The target is the bacterial small ribosomal subunit protein bS20.

Target sequence: MANIKQQIKRNKTNEKARKRNASKKSAFRTAIKKVKLAVAANDLANAELLLKEAFRLIDKSVSDGVQHQNTAARRKSQLSTLVNTLK

Starting nanobody, numbered sequentially along the chain: EVQLVESGGGVVQPGGSLRLSCAASGFISSFSLMYWYRQAAGIERELIASITKSGRTNYVDSVKGRFTISRDNSENTMYLQMNSLRAEDTGLYYCAADEISVRSGDLIEYWGQGTLVTVSS

In silico complex, binder last:
Amino acid sequence: MANIKQQIKRNKTNEKARKRNASKKSAFRTAIKKVKLAVAANDLANAELLLKEAFRLIDKSVSDGVQHQNTAARRKSQLSTLVNTLK
Amino acid sequence: EVQLVESGGGVVQPGGSLRLSCAASGFISSFSLMYWYRQAAGIERELIASITKSGRTNYVDSVKGRFTISRDNSENTMYLQMNSLRAEDTGLYYCAADEISVRSGDLIEYWGQGTLVTVSS
Repeated sequence: MANIKQQIKRNKTNEKARKRNASKKSAFRTAIKKVKLAVAANDLANAELLLKEAFRLIDKSVSDGVQHQNTAARRKSQLSTLVNTLK
Repeated sequence: EVQLVESGGGVVQPGGSLRLSCAASGFISSFSLMYWYRQAAGIERELIASITKSGRTNYVDSVKGRFTISRDNSENTMYLQMNSLRAEDTGLYYCAADEISVRSGDLIEYWGQGTLVTVSS
């Protein structure tokens, strides 16, 4: 039925922890943004450095319960693919 | 507001070919990165191909050598040429794009609604 709204609910964020989780999500989302910006600037060396930091923060987000493991694996794979397009 | 619209999906026999298009309401020359994703039933959406503003490309292993991503700024369209299609290529195909705001430097993500590809005998 309203599958978009149901998919949002599947990424289950606890109601009370939502504000704290938003702050933690900002950390790995900012790291992802930095990788994408470095790729857009055609800066392979910086993109590779930022990719390692993004991987650390994405893995931390799974350990902190802020992000599901399958979503994290998909994001890491996407970022690797993007950086590899510069090589 | 920028919108992405996929087209070109359909039903094709194994070994056949299809060409998908992703038309944008804004200029694709402003997108730093463009992508194709696919989603088979019951499976998470997977990235299959990417292309940079300068035209560099990358592919996941499962489509490498069979699929070709391209972009044409004069037609304001990104394409996915799919050859040697297999049953496992069946799914909903999405285009996506990233734009870097000139004013703020922020990353803006856009998604299409998807076009269905069915590979069946």

All structures and effects on binding described here are computed predictions, not measurements.

The first design makes D98E+L107H in the nanobody's CDR3, and predicted affinity is lower than for the starting sequence. One mutation lengthens an acidic side chain, and the other replaces an aliphatic side chain with a polar ring. Neither this design nor the start can be placed reliably on the target, so there are no contacts to explain the difference. The start remains the running best.

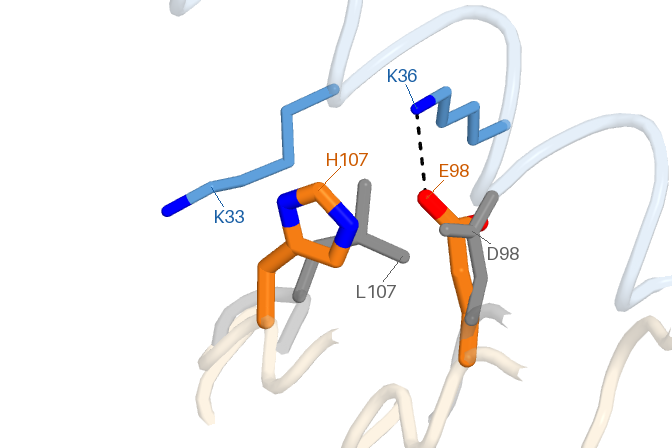
D98E+L107H near target K33 and K36, with old side chains in gray, new ones in orange and target residues in blue. Dashes in these pictures mark polar contacts in a single prediction; the description keeps to bonds found in a majority of the models.

D98S+D106Y, also in CDR3, is expected to hurt. The pair removes two negative charges and adds an aromatic ring. Losing acidic groups could be unfavorable against such a basic target, but the binding mode is still uncertain and this is only a conjecture.

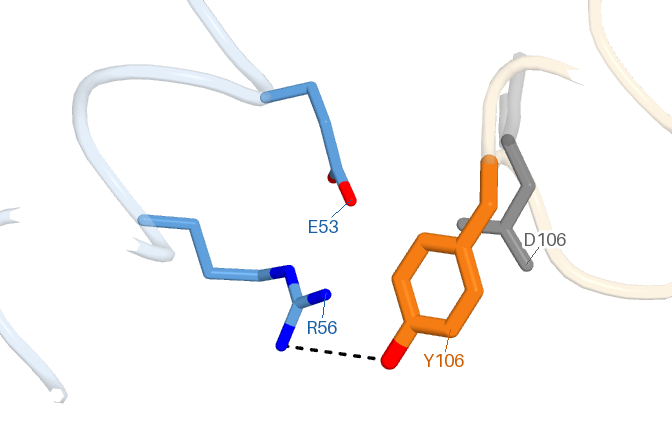
D106Y beside target E53 and R56, with the previous binder overlaid on the new pose.

Y35H, in CDR1, brings a large predicted gain. The nanobody now adopts a well-defined pose, in which its H35 just grazes target L82. So slight a contact hardly explains the result. One possibility is that the larger tyrosine obstructs the approach of the target helix, while histidine leaves room for it. This design becomes the running best, and Y35H is carried forward.

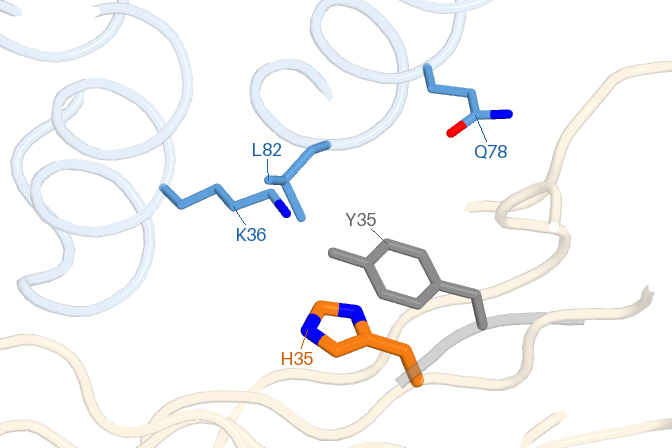
Y35H with target K36, Q78 and L82.

On that background, I100L+V102D in CDR3 is predicted to be very damaging. In the running best, binder I100 rests on a small hydrophobic patch formed by target L37, A40 and A41, while binder V102 makes no lasting contact. After the mutations, the pose is no longer well defined. Either the reshaped side chain or the new charge could be responsible, and this design does not separate them.

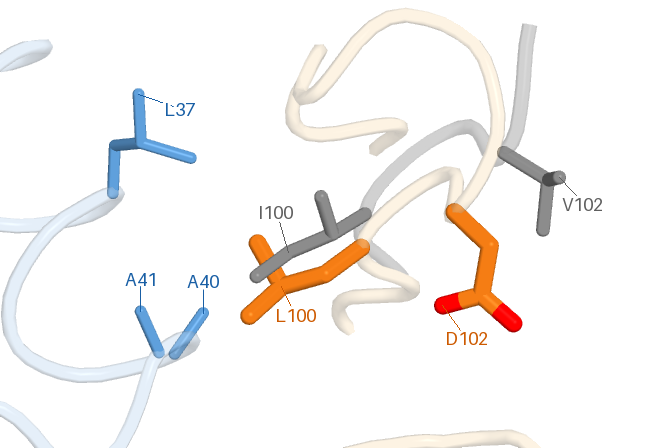
I100L+V102D superimposed on the earlier pose, with target L37, A40 and A41.

With G105F, predicted affinity is much lower. This CDR3 glycine only brushes target L37, and the phenylalanine variant has no reliable placement. A glycine beside a hydrophobic residue can look like a space to fill, but glycine also permits backbone conformations that other residues disfavor. The loop may need that freedom, or it may lack room for a ring.

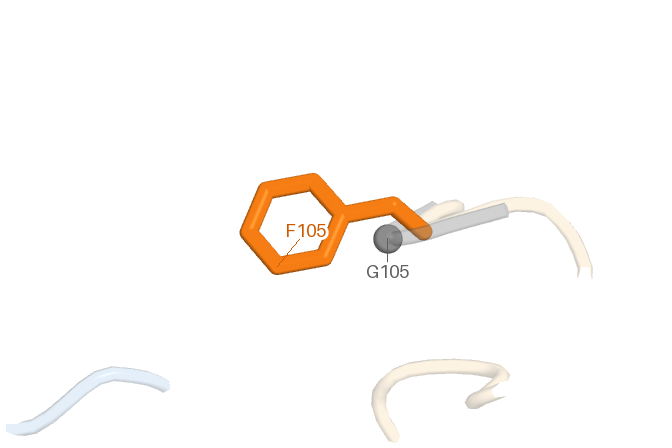
G105F, with no target residue near enough to be drawn.

R56W, in CDR2, gives a large predicted loss. The binder's arginine lies against T85, L86 and K87 at the target's C-terminus and hydrogen bonds to the backbone of L86. With tryptophan, the binding mode becomes uncertain. Helix ends expose backbone carbonyls, and a long, flexible, positively charged donor probably reaches them better than a rigid indole does.

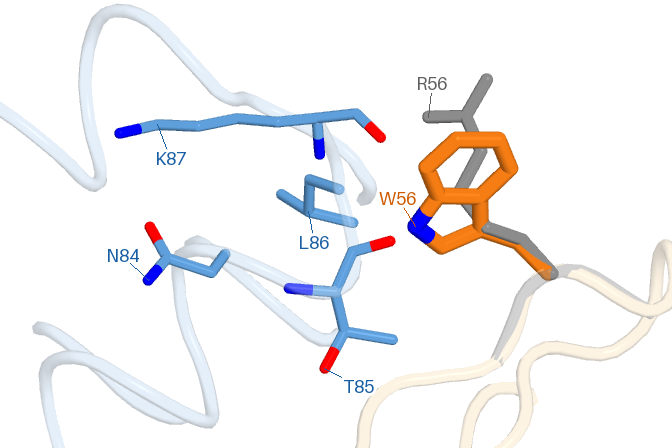
R56W superimposed on the earlier pose, with target N84, T85, L86 and K87.

The next design makes I100L alone, and it is expected to hurt badly. The isoleucine's packing against target L37, A40 and A41 gives way to an unresolved pose, so this mutation is enough for a large loss without V102D. Leucine and isoleucine have the same size and similar hydrophobicity but branch at different carbons, which suggests that the patch is sensitive to shape.

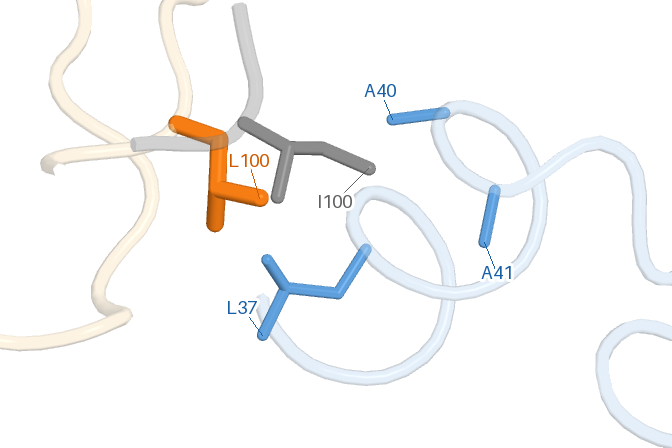
I100L with target L37, A40 and A41.

N58F, in CDR2, sharply lowers predicted affinity. The asparagine hydrogen bonds to the backbone of target T81 and sits against target N84 and T85, whereas the variant cannot be placed with confidence. Phenylalanine cannot supply that bond, and its bulky nonpolar ring is probably a poor match for this polar stretch of helix.

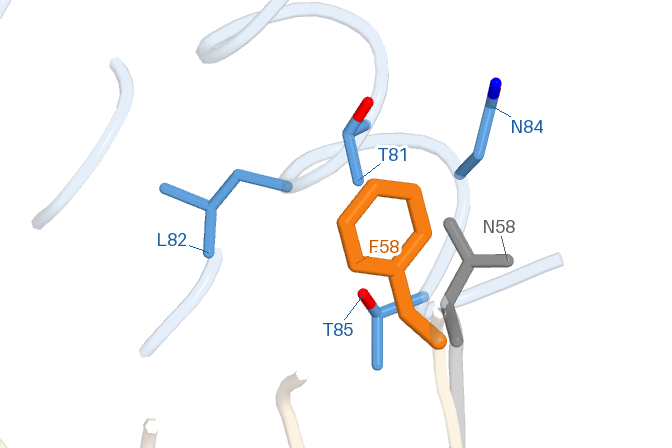
N58F superimposed on the earlier pose, with target T81, L82, N84 and T85.

I100L+I108Y is predicted to be strongly damaging. This time the contacts can be compared: binder L100 still meets target A40 and A41 but loses the contact that isoleucine makes with target L37. Binder position 108, also in CDR3, has no consistent target contact with either side chain. The result fits the idea that isoleucine's shape lets it span the whole patch.

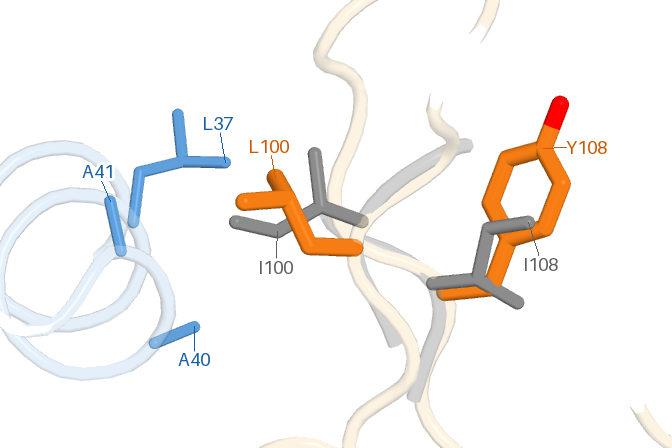
I100L+I108Y with target L37, A40 and A41.

For S50T+D106E, predicted affinity is higher. In CDR2, S50 only skims target L82 and T85, while T50, with its extra methyl group, packs against both. Nearby, binder N58 shifts its packing from target N84 to T81. In CDR3, position 106 makes only glancing contact with target L37 as either acid. The contacts point to threonine as the likelier source of the gain, although neither mutation is tested alone. Both join Y35H in the new running best.

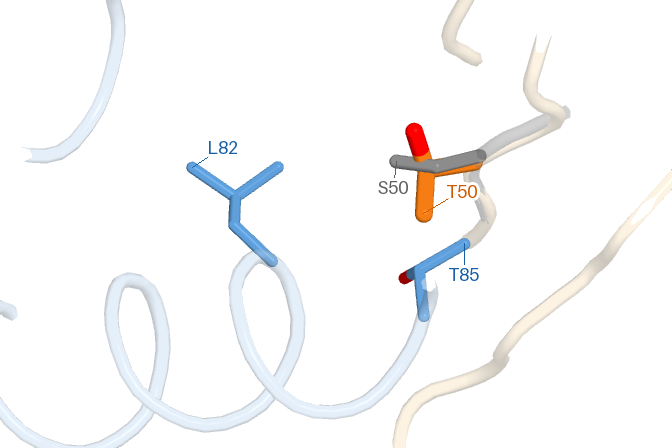
S50T with target L82 and T85.

G105W+L107F produces a large predicted loss. Binder L107 lies against target K36 and L37, and F107 keeps these contacts while also reaching target K33. Binder position 105 trades a faint contact with L37 for an equally faint one with K33. The pose shifts, giving binder R56 a hydrogen bond to target N42 and binder D98 a salt bridge to target K36, but binder S32 and I100 both lose their hold on target A40. The added bulk plausibly pushes the nanobody out of place, and the new polar contacts do not appear to compensate.

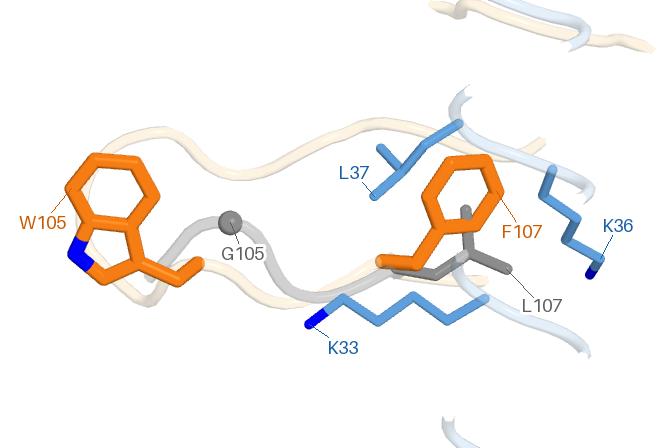
G105W+L107F with target K33, K36 and L37, the previous binder overlaid on the new pose.

S32Q+E106D is predicted to be tolerated, with essentially no change. In CDR1, S32 both packs against target A40 and hydrogen bonds to its backbone, and glutamine keeps only the packing. Binder position 106 stays in marginal contact with target L37. Unless the two mutations offset each other, neither that hydrogen bond nor the length of the acid seems decisive. The running best keeps S32 and E106.

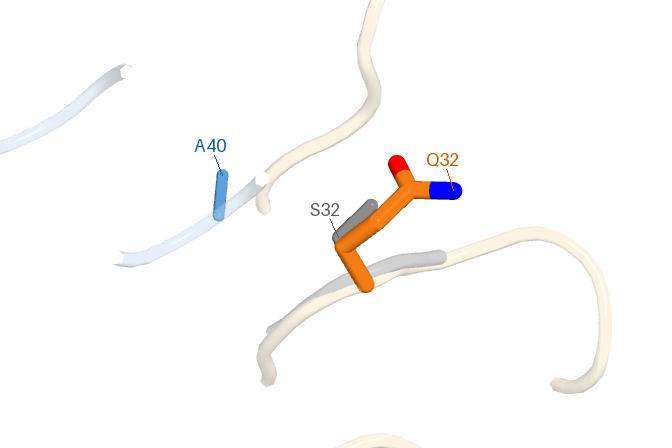
S32Q with target A40.

S32Q+T50S is expected to hurt. Binder Q32 again lacks the hydrogen bond to target A40. Serine at binder position 50 still packs against target T85 but no longer against L82, and binder N58 slides back from target T81 to N84. Since S32Q is tolerated in the preceding design, the missing threonine methyl is the more likely cause.

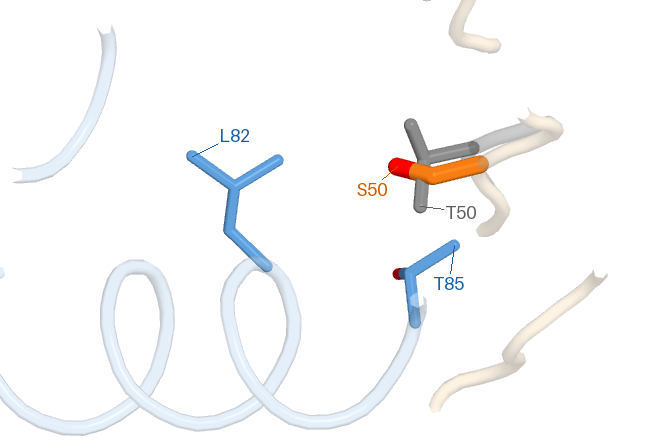
T50S with target L82 and T85.

S32N on its own is predicted to be advantageous. Like serine, asparagine sits against target A40 and hydrogen bonds to its backbone. Elsewhere, the binder's framework residue E44 gains packing against target R74. The local contacts are unchanged and do not explain the gain, though the amide may make the same bond at a distance that lets the whole nanobody settle better. S32N is carried forward in the new running best.

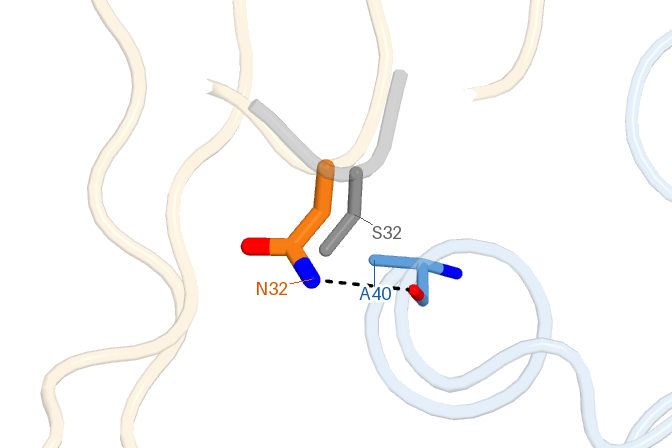
S32N with target A40.

With E109Y in CDR3, predicted affinity is far lower. The glutamate forms a salt bridge with target K36, a residue that tyrosine scarcely reaches. The pose also moves: binder N32 loses both its hydrogen bond and its packing at target A40, and binder E44 loses its packing against target R74. These distant effects suggest that the charge pair helps to orient the entire binder.

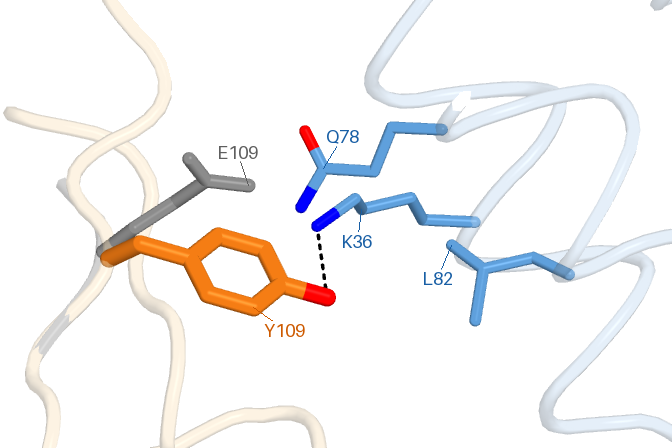
E109Y with target K36, Q78 and L82, the previous binder overlaid on the new pose.

N32A+T50H leads to a large predicted loss. Alanine has no side-chain donor for the backbone of target A40 and keeps only a trace of contact there. Binder H50 packs against target T81 and L82, where threonine covers L82 and T85. Around them, binder L33 moves from target V39 and A40 to K36 and L82, binder L47 loses target L82, and binder D98 gains a salt bridge to target K36. Shrinking one side chain while enlarging another seems to disturb the hydrophobic center of the interface, but their shares of the loss cannot be separated.

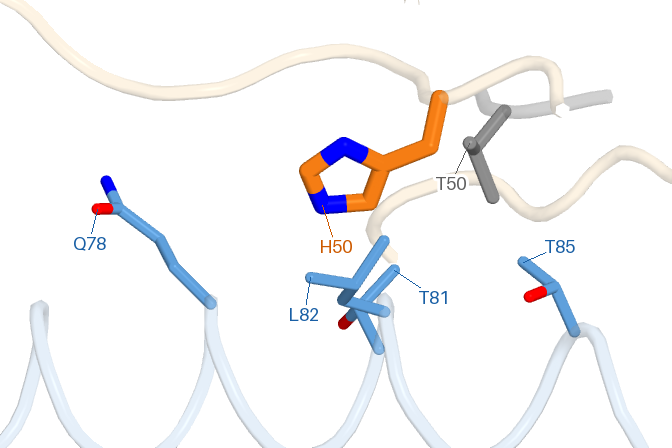
T50H with target Q78, T81, L82 and T85.

H35M+L107F is predicted to be damaging. Binder M35 packs against target L82, which histidine only grazes, and binder F107 again adds target K33 to its contacts with K36 and L37. Binder T50 gains a hydrogen bond to target T85 but loses its packing against L82, and binder L33 loses target A40. Both mutated residues thus touch more of the target, apparently at the expense of their neighbors. Either mutation could account for the result.

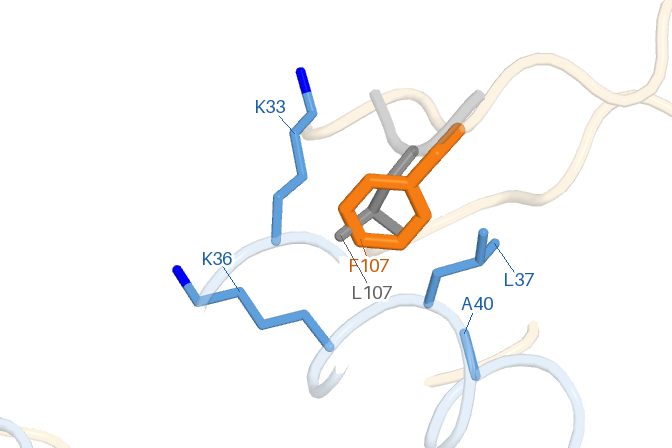
L107F with target K33, K36, L37 and A40.

T52V+L107P is expected to hurt severely. In the running best, T52 of CDR2 lightly touches target T85 and L86, and binder L107 covers target K36 and L37. The variant has no dependable pose. Proline shortens the side chain's reach and constrains the CDR3 backbone, making it the more obvious suspect, but the loss of the threonine hydroxyl may also matter.

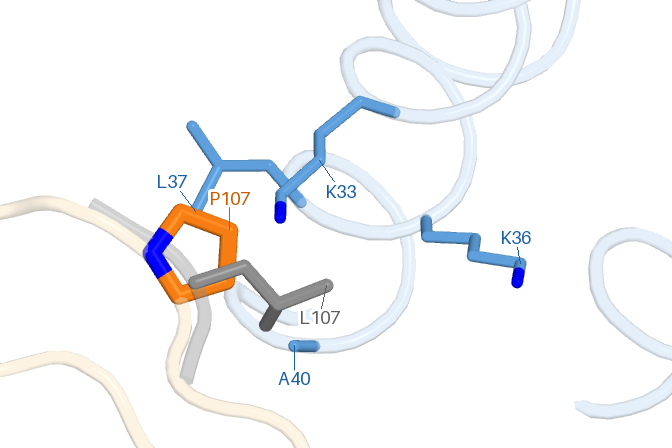
L107P superimposed on the earlier pose, with target K33, K36, L37 and A40.

I108Y alone leaves predicted affinity about the same. Neither side chain makes a persistent target contact, and binder R56 loses a hydrogen bond to the backbone of target K87 at no evident cost. This supports I100L as the cause of the loss seen with I100L+I108Y. The mutation is not carried forward.

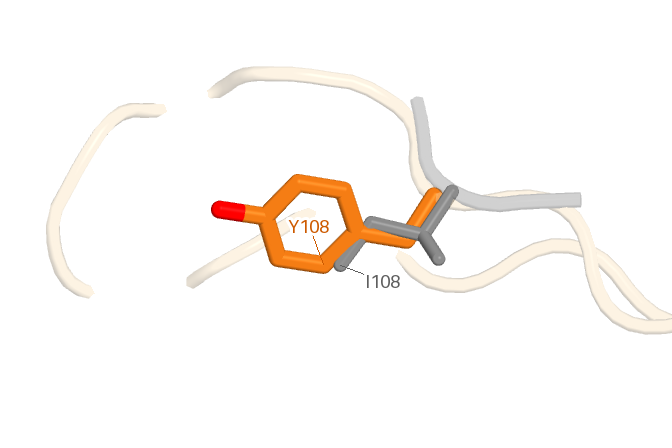
I108Y, with no target residue close enough to be shown.

The best design overall is S32N+Y35H+S50T+D106E. Its predicted affinity is much higher than that of the start, and its interface is modelled with confidence.

Final sequence: EVQLVESGGGVVQPGGSLRLSCAASGFISSFNLMHWYRQAAGIERELIATITKSGRTNYVDSVKGRFTISRDNSENTMYLQMNSLRAEDTGLYYCAADEISVRSGELIEYWGQGTLVTVSS

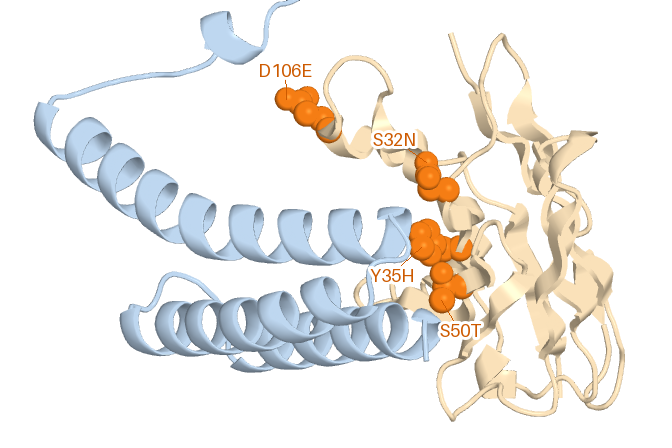
The whole final complex, with the target in pale blue, the binder in pale orange and the side chains that differ from the start as orange spheres.

The predictions favor a binder that covers two helical stretches of bS20 with closely fitting side chains of modest size. Against target K36 to A41, they favor isoleucine at binder position 100 to span L37, A40 and A41, leucine at 107 over K36 and L37, and glutamate at 109 to pair with K36. In CDR1, L33 covers target V39 and A40, and asparagine is the best residue tried at position 32, where it bonds to the backbone of A40.

Along target R74 to K87, the predictions favor threonine at binder position 50 against L82 and T85, and histidine over tyrosine at binder position 35. They also favor side chains that can hydrogen bond to the target backbone, with binder N58 reaching T81 and binder R56 reaching L86 and K87. The nanobody framework takes part too, although no mutation tests it: L47 packs against target Q78, T81 and L82, while target R74 forms a salt bridge with E44 and a hydrogen bond with the backbone of R45.

The changes to avoid, on these predictions, are aromatic replacements for the binder's polar anchors R56, N58 and E109, a bulky ring at G105, and even the conservative I100L. Every design that replaces L107 also fares worse, though always alongside a second mutation. Binder positions 106 and 108 appear more permissive, at least for the few residues tried. Overall, the predictions favor small refinements that preserve the packing around target A40 and L82 over added bulk that makes new contacts while displacing existing ones.